# Designing a nanobody against a Pedobacter DUF190 protein

The target was a DUF190 domain-containing protein from Pedobacter.

Target sequence: METTFSICVTLNLKKKKLPYGKFSLGREKALSMEIFSMLKGKNGDGHPCAIQMELSQEIAGLPVPISMIYCSLEELKENVAVISREIFRIAQLEEGDIIPLQ

Starting nanobody, numbered sequentially along its chain: QVQLVESGGGLVQAGGSLRLSCAASERISSFFAMGWFRQAPGKEREFVAAIGRSGYITDYADSVKGRFTISRDNNKNTISLQMNSLKPEDTAVYYCAARRGFEGQLYDDNYDHWGQGTQVTVSS

In silico complex, binder last:
């Protein structure tokens, strides 16, 4: 049975939760956990307008949460850059390997 | 009791290089992450670098990116810190640390095990 790992981003506002985005990390649990451990944020609700980033595993289409941090907007910007960089590095891609959509 | 023993510290001129090593009393593959922290006199201990169990994921403090490289050698059961282009601001006691579990971020100083430290002094 195939399993995949993702980081899901949710905006936790006072009256609602807004799904914001999702990063697919692939099938390697150890690497996915290590990438998540680089991200800036805190466990807990200390942020007034918290952005949730959750590491989860999908098994047969069902998400299973592994870990969660809360971060600021500035931390989210840095975290997205880290996630993107590490995904490219693990895939052994350079910017020149990206084929233009045209 | 896990023991971590640092080596390779010393006195070096600014612009020089130094390589620290950390030997562990148990297999380093049993830790989720290992890393280096440093503490200068009168300052709080700060994160320098960490490496994950896979050996594939590394993280660095902004102040050392591009100059320092963390690595691990499972056969020798050590991690190392290659420090290039050293500056007087890098003067500190450097500590090796190991974390067994996933909890927390690589840069948090809540690691489970710590070495005694090795002095690095960078002169102008």
């Amino acid at each position: 049975m195939e399993t995949t790992f993702s980081i899901c981003v949710t905006l936790n506002l006072k009256k609602k939760k807004l799904p914001y985005g999702k990063f697919s990390l692939g099938r390697e649990k150890a690497l996915s956990m290590e990438i998540f451990s680089m991200l800036k944020g805190k466990n807990g609700d200390g942020h007034p307008c918290a952005i949730q980033m959750e590491l989860s595993q999908e098994i047969a289409g069902l998400p299973v949460p592994i870990s969660m941090i809360y971060c600021s907007l500035e931390e989210l910007k840095e975290n997205v850059a880290v996630i993107s960089r590490e995904i490219f590095r693990i895939a052994q891609l350079e910017e020149g390997d990206i084929i233009p959509l045209q | 009791q896990v023991q971590l023993v640092e080596s390779g510290g010393g006195l070096v001129q600014a612009g020089g290089s130094l390589r620290l090593s950390c030997a562990a009393s148990e297999r380093i593959s049993s830790f989720f992450a290992m890393g280096w922290f440093r503490q200068a006199p009168g300052k709080e201990r700060e994160f320098v670098a960490a490496i994950g169990r896979s050996g594939y994921i590394t993280d660095y403090a902004d102040s050392v990116k591009g100059r320092f490289t963390i690595s691990r050698d499972n056969n020798k059961n050590t991690i190392s810190l290659q420090m290039n282009s050293l500056k007087p601001e890098d003067t500190a006691v450097y500590y090796c640390a190991a974390r067994r579990g996933f909890e927390g971020q690589l840069y948090d100083d809540n690691y489970d095990h710590w070495g005694q430290g090795t002095q690095v002094t960078v002169s102008s």

All structures and binding effects here are model predictions, and experiments might show something different.

## 1. F32→L

The mutation F32→L, in the binder's CDR1, ranked far worse than the starting design, which remained the baseline. The phenylalanine had rested against M33, E34 and S37 on a target helix. With leucine, the complex could not be modelled reliably. Both side chains are hydrophobic, so the broad, flat shape of the ring probably mattered.

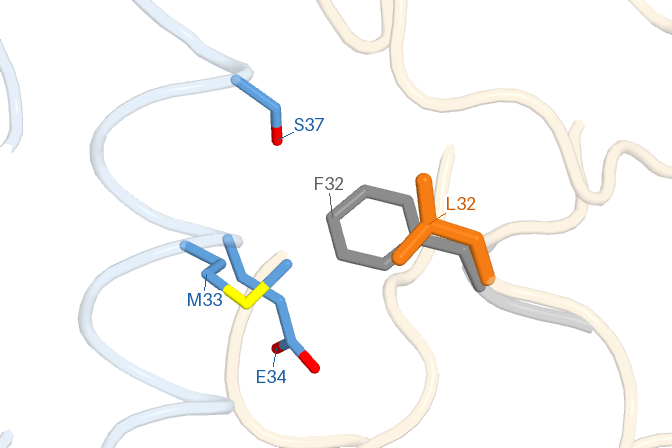
F32→L laid onto the earlier pose near target M33, E34 and S37, with the old side chain gray, the new one orange and target residues blue. These views use one predicted model apiece and draw its polar contacts as dashes; the text follows the consensus of the predictions, so the two can differ.

## 2. Y56→P

In CDR2, Y56→P was predicted to weaken binding greatly. The tyrosine had touched target L31 while its backbone hydrogen-bonded to target R89. The proline design had no dependable pose. Proline restricts the backbone and lacks an amide hydrogen, and either feature could have disturbed this part of the loop.

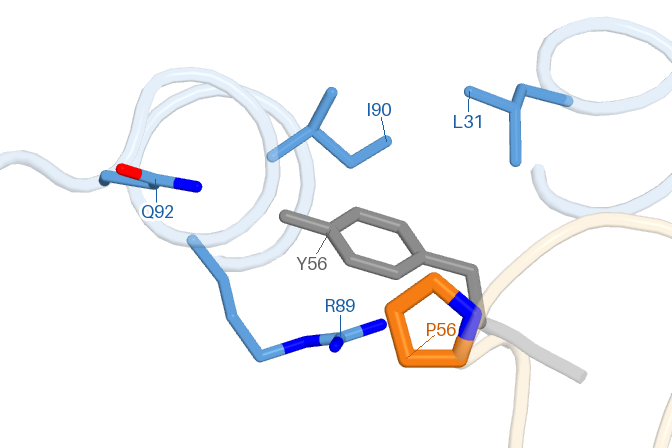
Y56→P laid onto the earlier pose, near target L31, R89 and I90.

## 3. Y56→R

Y56→R ranked better and became the baseline. Arginine preserved the contact with target L31 and the backbone hydrogen bond to R89, and it added a salt bridge to E28 in a target loop. Its hydrocarbon stem can lie along a leucine while its charged tip reaches an acid, although this comparison alone could not separate the effects of charge and shape.

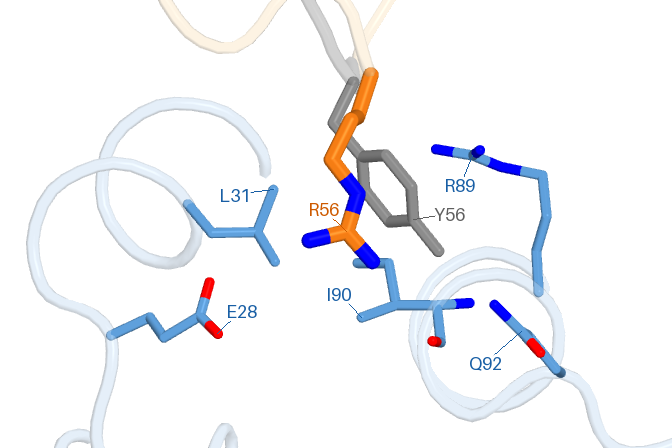
Y56→R with target E28, L31 and R89.

## 4. Q105→Y

Predicted binding was sharply reduced by Q105→Y in CDR3. The glutamine had lain against target S37 and hydrogen-bonded to the backbone of F36, S37 and L39, where the helix gives way to a loop. No reliable pose emerged with tyrosine. Backbone groups at a helix end often need polar partners, and a bulky ring probably could not serve them as the slender amide had.

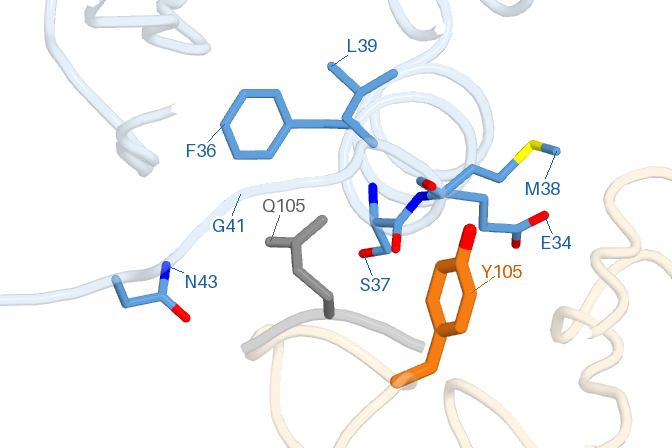
Q105→Y laid onto the earlier pose, near target F36, S37 and L39.

## 5. Y107→V

The design with Y107→V, also in CDR3, ranked far worse. Tyrosine had leaned on target L39 and K40 and formed hydrogen bonds to the backbone of L39 and G41. Valine kept no consistent contact with the target. It is much shorter and has no polar group, so it likely could neither reach this loop nor bond to it.

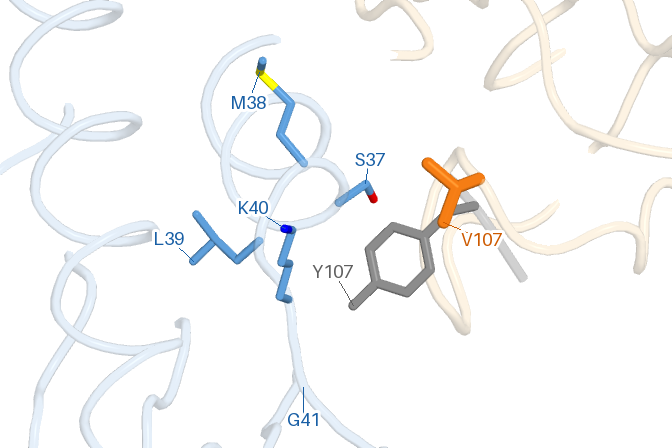
Y107→V beside target L39, K40 and G41.

## 6. L106→F

L106→F in CDR3 was predicted to strengthen binding greatly, and it joined R56 in the baseline. Leucine had touched target S37, with a hydrogen bond joining their backbones. Phenylalanine retained these interactions and extended to target E34 and M38, while binder F32 lost its contact with S37. The larger ring probably covered the helix more fully, and methionine is a good partner for an aromatic face.

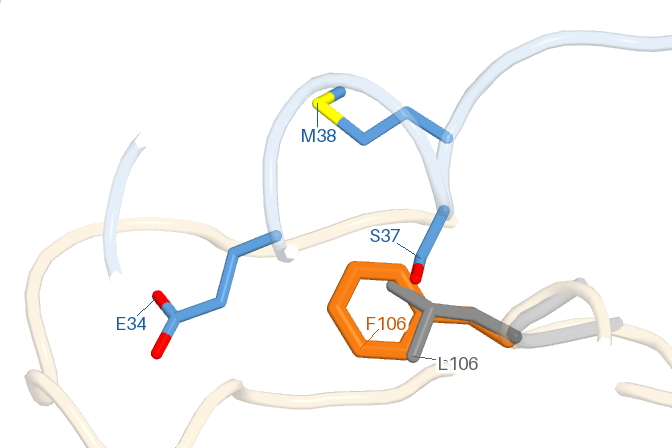
L106→F with target E34, S37 and M38.

## 7. S54→G

With S54→G in CDR2, predicted binding was greatly reduced. Serine had hydrogen-bonded to target E34 through both its backbone and its side chain, and glycine kept only the backbone bond. Nearby, binder R56 exchanged its contact with target L31 for one with I90. Losing the hydroxyl's bond to the glutamate was a likely cause, perhaps compounded by a more flexible loop.

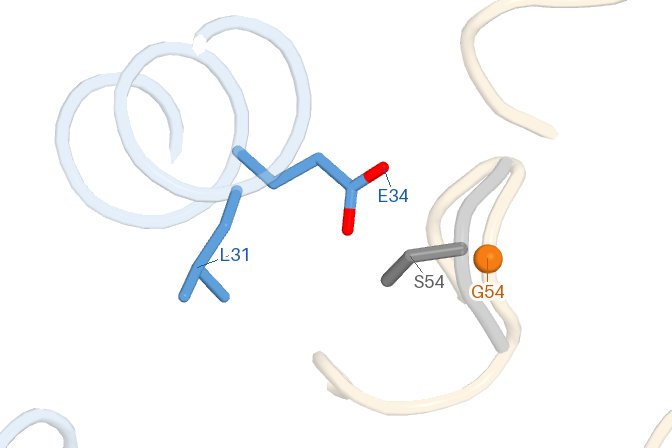
S54→G near target L31 and E34.

## 8. Q105→P

Q105→P ranked worse than the baseline. Proline only grazed target S37 and L39, and the glutamine's hydrogen bonds to the backbone of F36, S37 and L39 were gone. Since tyrosine had also fared badly here, the position appeared to need a polar group of the right reach and shape to meet the end of the helix.

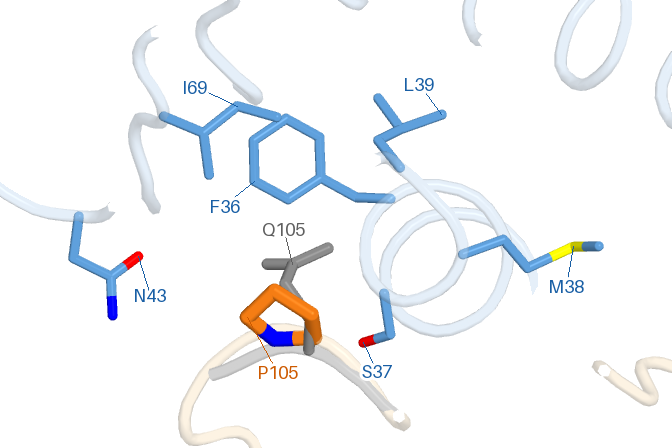
Q105→P near target F36, S37 and L39.

## 9. Y107→W

The mutation Y107→W was predicted to weaken binding. Tryptophan still lay against target L39 and K40 and also reached M38, but it lacked the tyrosine's hydrogen bonds to the backbone of L39 and G41. A salt bridge between binder framework residue D62 and target K40 disappeared too. A large ring seemed able to keep hold of the loop without making up for the missing hydroxyl.

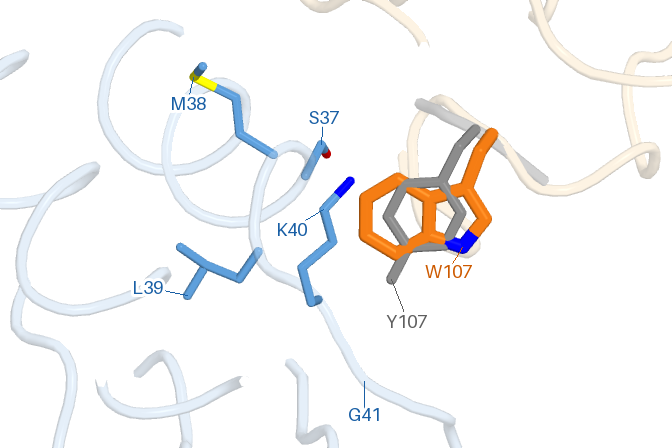
Y107→W with target M38, L39, K40 and G41.

## 10. D108→R

Reversing a CDR3 charge with D108→R gave a design that ranked far worse. The aspartate had only brushed target N43, and arginine found no lasting partner on the target.

The changes appeared elsewhere. Binder D62 lost its salt bridge to target K40, and binder F102 lost contact with target L55 and I66. Meanwhile, binder F32 regained target S37, Q105 added a backbone hydrogen bond to S37, and F106 reached target G41. The aspartate's own contacts did not explain so large a penalty, but it may have helped to maintain the shape of CDR3.

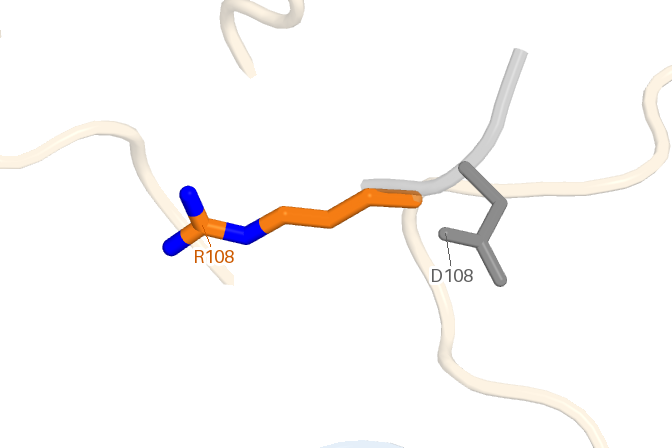
D108→R with the old binder laid onto the new pose and no target residue close enough to be drawn.

## 11. R53→S

Predicted binding was essentially unchanged by R53→S in CDR2, so the baseline kept arginine. That residue had bonded to target E34 through its backbone. Serine did the same and added a side-chain hydrogen bond to E34, without clear benefit. The glutamate, which already had binder S54 as a partner, may have had little to gain from another hydroxyl.

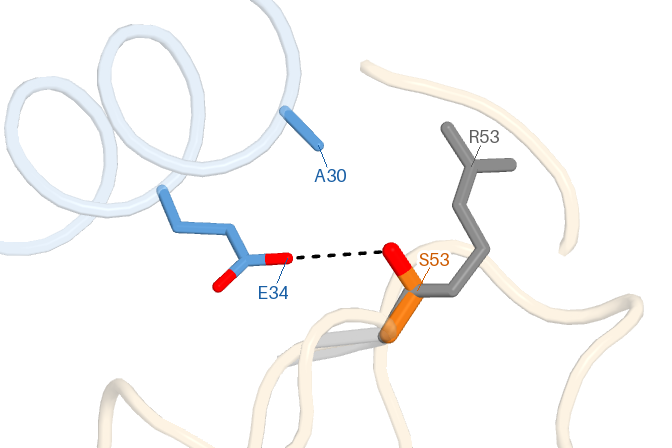
R53→S beside target A30 and E34.

## 12. I57→V

The CDR2 mutation I57→V ranked about the same and was not carried forward. In the baseline, isoleucine nestled among target L31, E34, M38 and I90. Valine, shorter by a carbon, kept E34 and M38 but no longer reached L31 or I90. A smaller branched hydrophobic side chain therefore seemed sufficient.

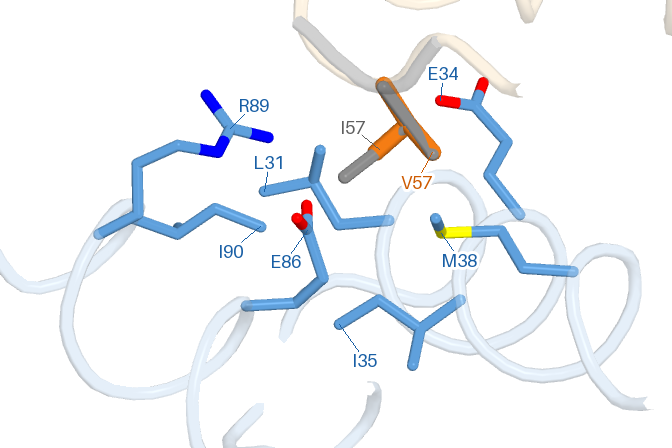
I57→V among target L31, E34, M38 and I90.

## 13. F106→W

F106→W ranked worse. Tryptophan retained the phenylalanine's contacts with target E34 and S37, including the bond between backbones, but lost M38. The salt bridge from binder D62 to target K40 also went, as did the contacts of binder F102 with target L55 and I66. The double ring may have been too large to fit without shifting other parts of the interface.

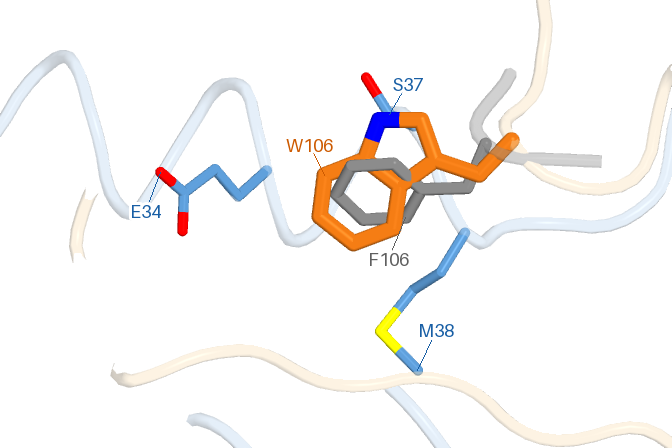
F106→W with target E34, S37 and M38.

## 14. F106→Y

Predicted binding was reduced by F106→Y. Like phenylalanine, tyrosine touched target E34, S37 and M38 and made the backbone hydrogen bond to S37, so the contacts did not explain the result. One possibility was that the added hydroxyl became crowded, or was shielded from water without finding a partner.

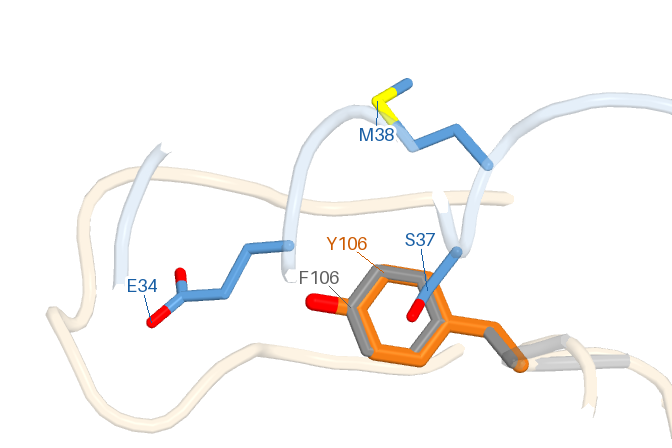
F106→Y with target E34, S37 and M38.

## 15. R53→L

R53→L left predicted binding about the same, and the baseline stood. The backbone hydrogen bond to target E34 persisted with leucine. Charged, small polar and hydrophobic side chains had now performed alike here, suggesting that this position contributed mainly through its backbone.

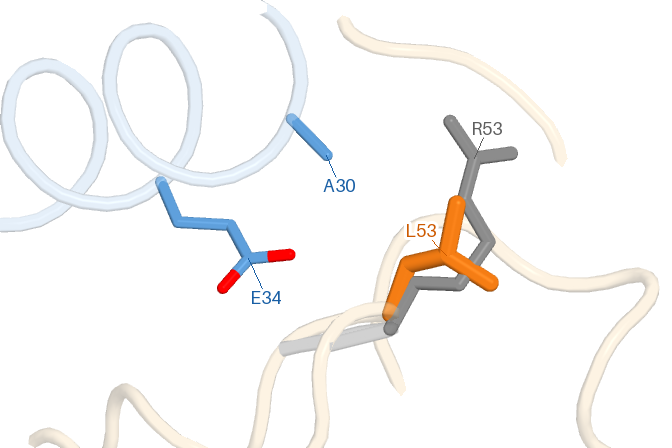
R53→L beside target A30 and E34.

## 16. R56→L

The design carrying R56→L ranked level with the baseline, which retained arginine. Leucine gave up the salt bridge to target E28 but kept the L31 contact and the backbone hydrogen bond to R89. The salt bridge was thus dispensable, or offset by a better hydrophobic fit. Arginine's earlier advantage over tyrosine may have owed something to a non-aromatic chain sitting more comfortably against L31.

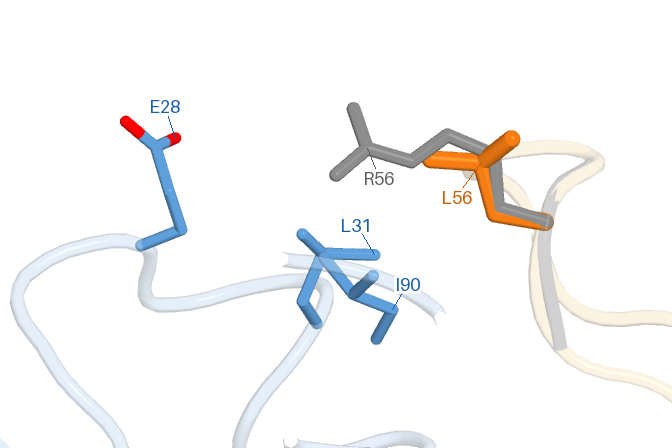
R56→L near target E28, L31 and I90.

## 17. Y107→I

Y107→I was predicted to weaken binding severely. No trustworthy pose was obtained, and isoleucine has no side-chain group to replace the tyrosine's hydrogen bonds to the backbone of target L39 and G41. Both branched aliphatic residues had now incurred large penalties here, and tryptophan a milder one. This pattern suggested that the aromatic ring and the hydroxyl each contributed.

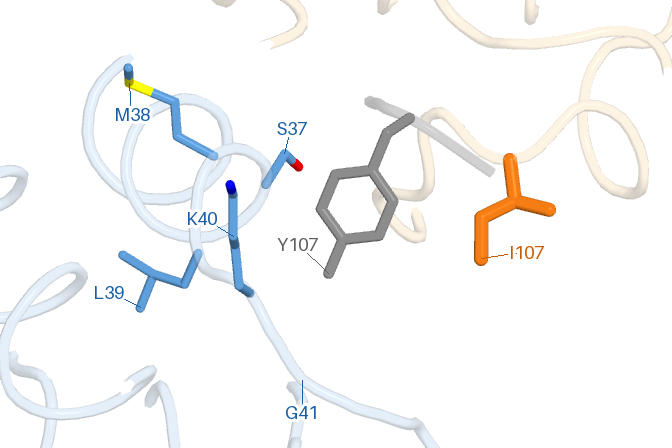
Y107→I laid onto the earlier pose, near target L39, K40 and G41.

## 18. I57→E

With I57→E, the design ranked far worse. Isoleucine had sat among target L31, E34, M38 and I90, whereas the glutamate design could not be placed on the target with confidence. A carboxylate would probably be costly to bury among these mostly hydrophobic residues and could be repelled by target E34. The tolerance for valine was consistent with a need for nonpolar character.

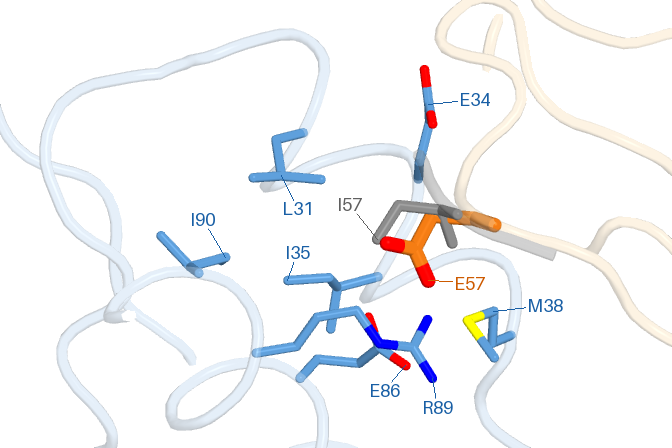
I57→E among target L31, E34, M38 and I90.

## 19. R56→G

R56→G ranked worse. Glycine preserved the backbone hydrogen bond to target R89 but lost both the E28 salt bridge and the L31 contact, while binder I57 gained a contact with target E86. Because leucine had managed without the salt bridge, the likelier causes were the loss of contact with L31 and the greater freedom of a glycine backbone.

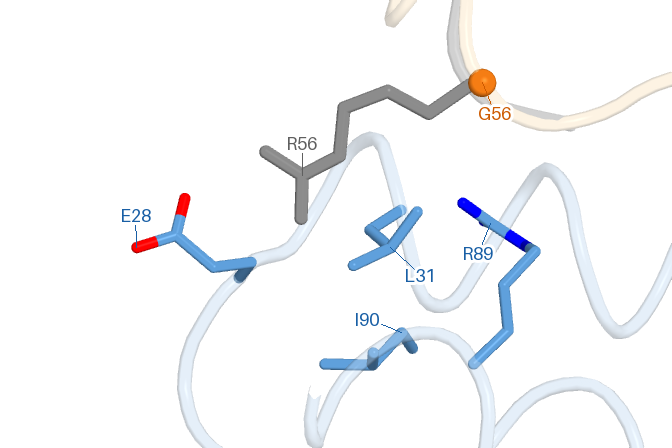
R56→G near target E28, L31 and R89.

## The final design

The best design carried Y56→R + L106→F. It ranked far better than the starting nanobody, and its interface was predicted with confidence.

Final sequence: QVQLVESGGGLVQAGGSLRLSCAASERISSFFAMGWFRQAPGKEREFVAAIGRSGRITDYADSVKGRFTISRDNNKNTISLQMNSLKPEDTAVYYCAARRGFEGQFYDDNYDHWGQGTQVTVSS

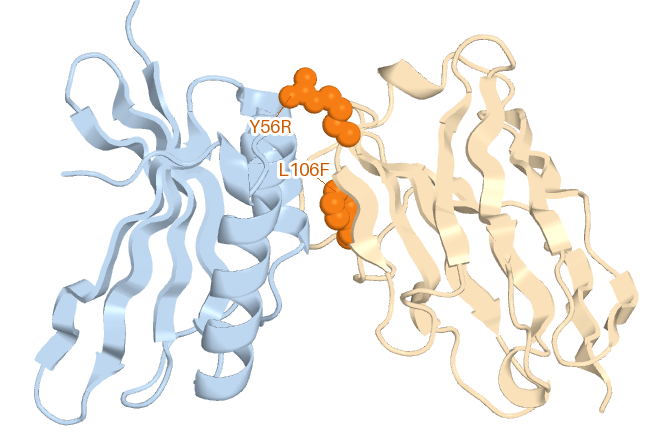
The whole final complex, with the target pale blue, the binder pale orange and the side chains changed by Y56→R + L106→F as orange spheres.

## What this target wants from a binder

The predictions favored a binder that covered the target helix from L31 to M38 and hydrogen-bonded to the backbone where it ran into a loop. On the helix, they favored phenylalanine at binder position 32, against M33 and E34, and at 106, against E34, S37 and M38. Leucine did much worse at both, and tyrosine and tryptophan also fell short at 106. At the helix end and loop, they favored the amide of binder Q105 and the ring and hydroxyl of Y107.

In CDR2, the predictions favored serine at 54 to bond with target E34, arginine or leucine at 56 to lie against target L31, and isoleucine or valine at 57 beside target M38. Position 53 accepted varied side chains. The final model also had binder F102 against target M33, F36, L55, I66 and S67, binder D59 against target M38, and salt bridges from binder D62 and K65 to target K40 and E78, respectively. None of these binder positions was mutated, so their importance remained untested.

The predictions argued against glycine at binder position 54 or 56, proline at 56 or 105, tyrosine at 105, an acid at 57, and valine, isoleucine or tryptophan at 107. They also favored keeping D108 over arginine, even though that aspartate hardly met the target.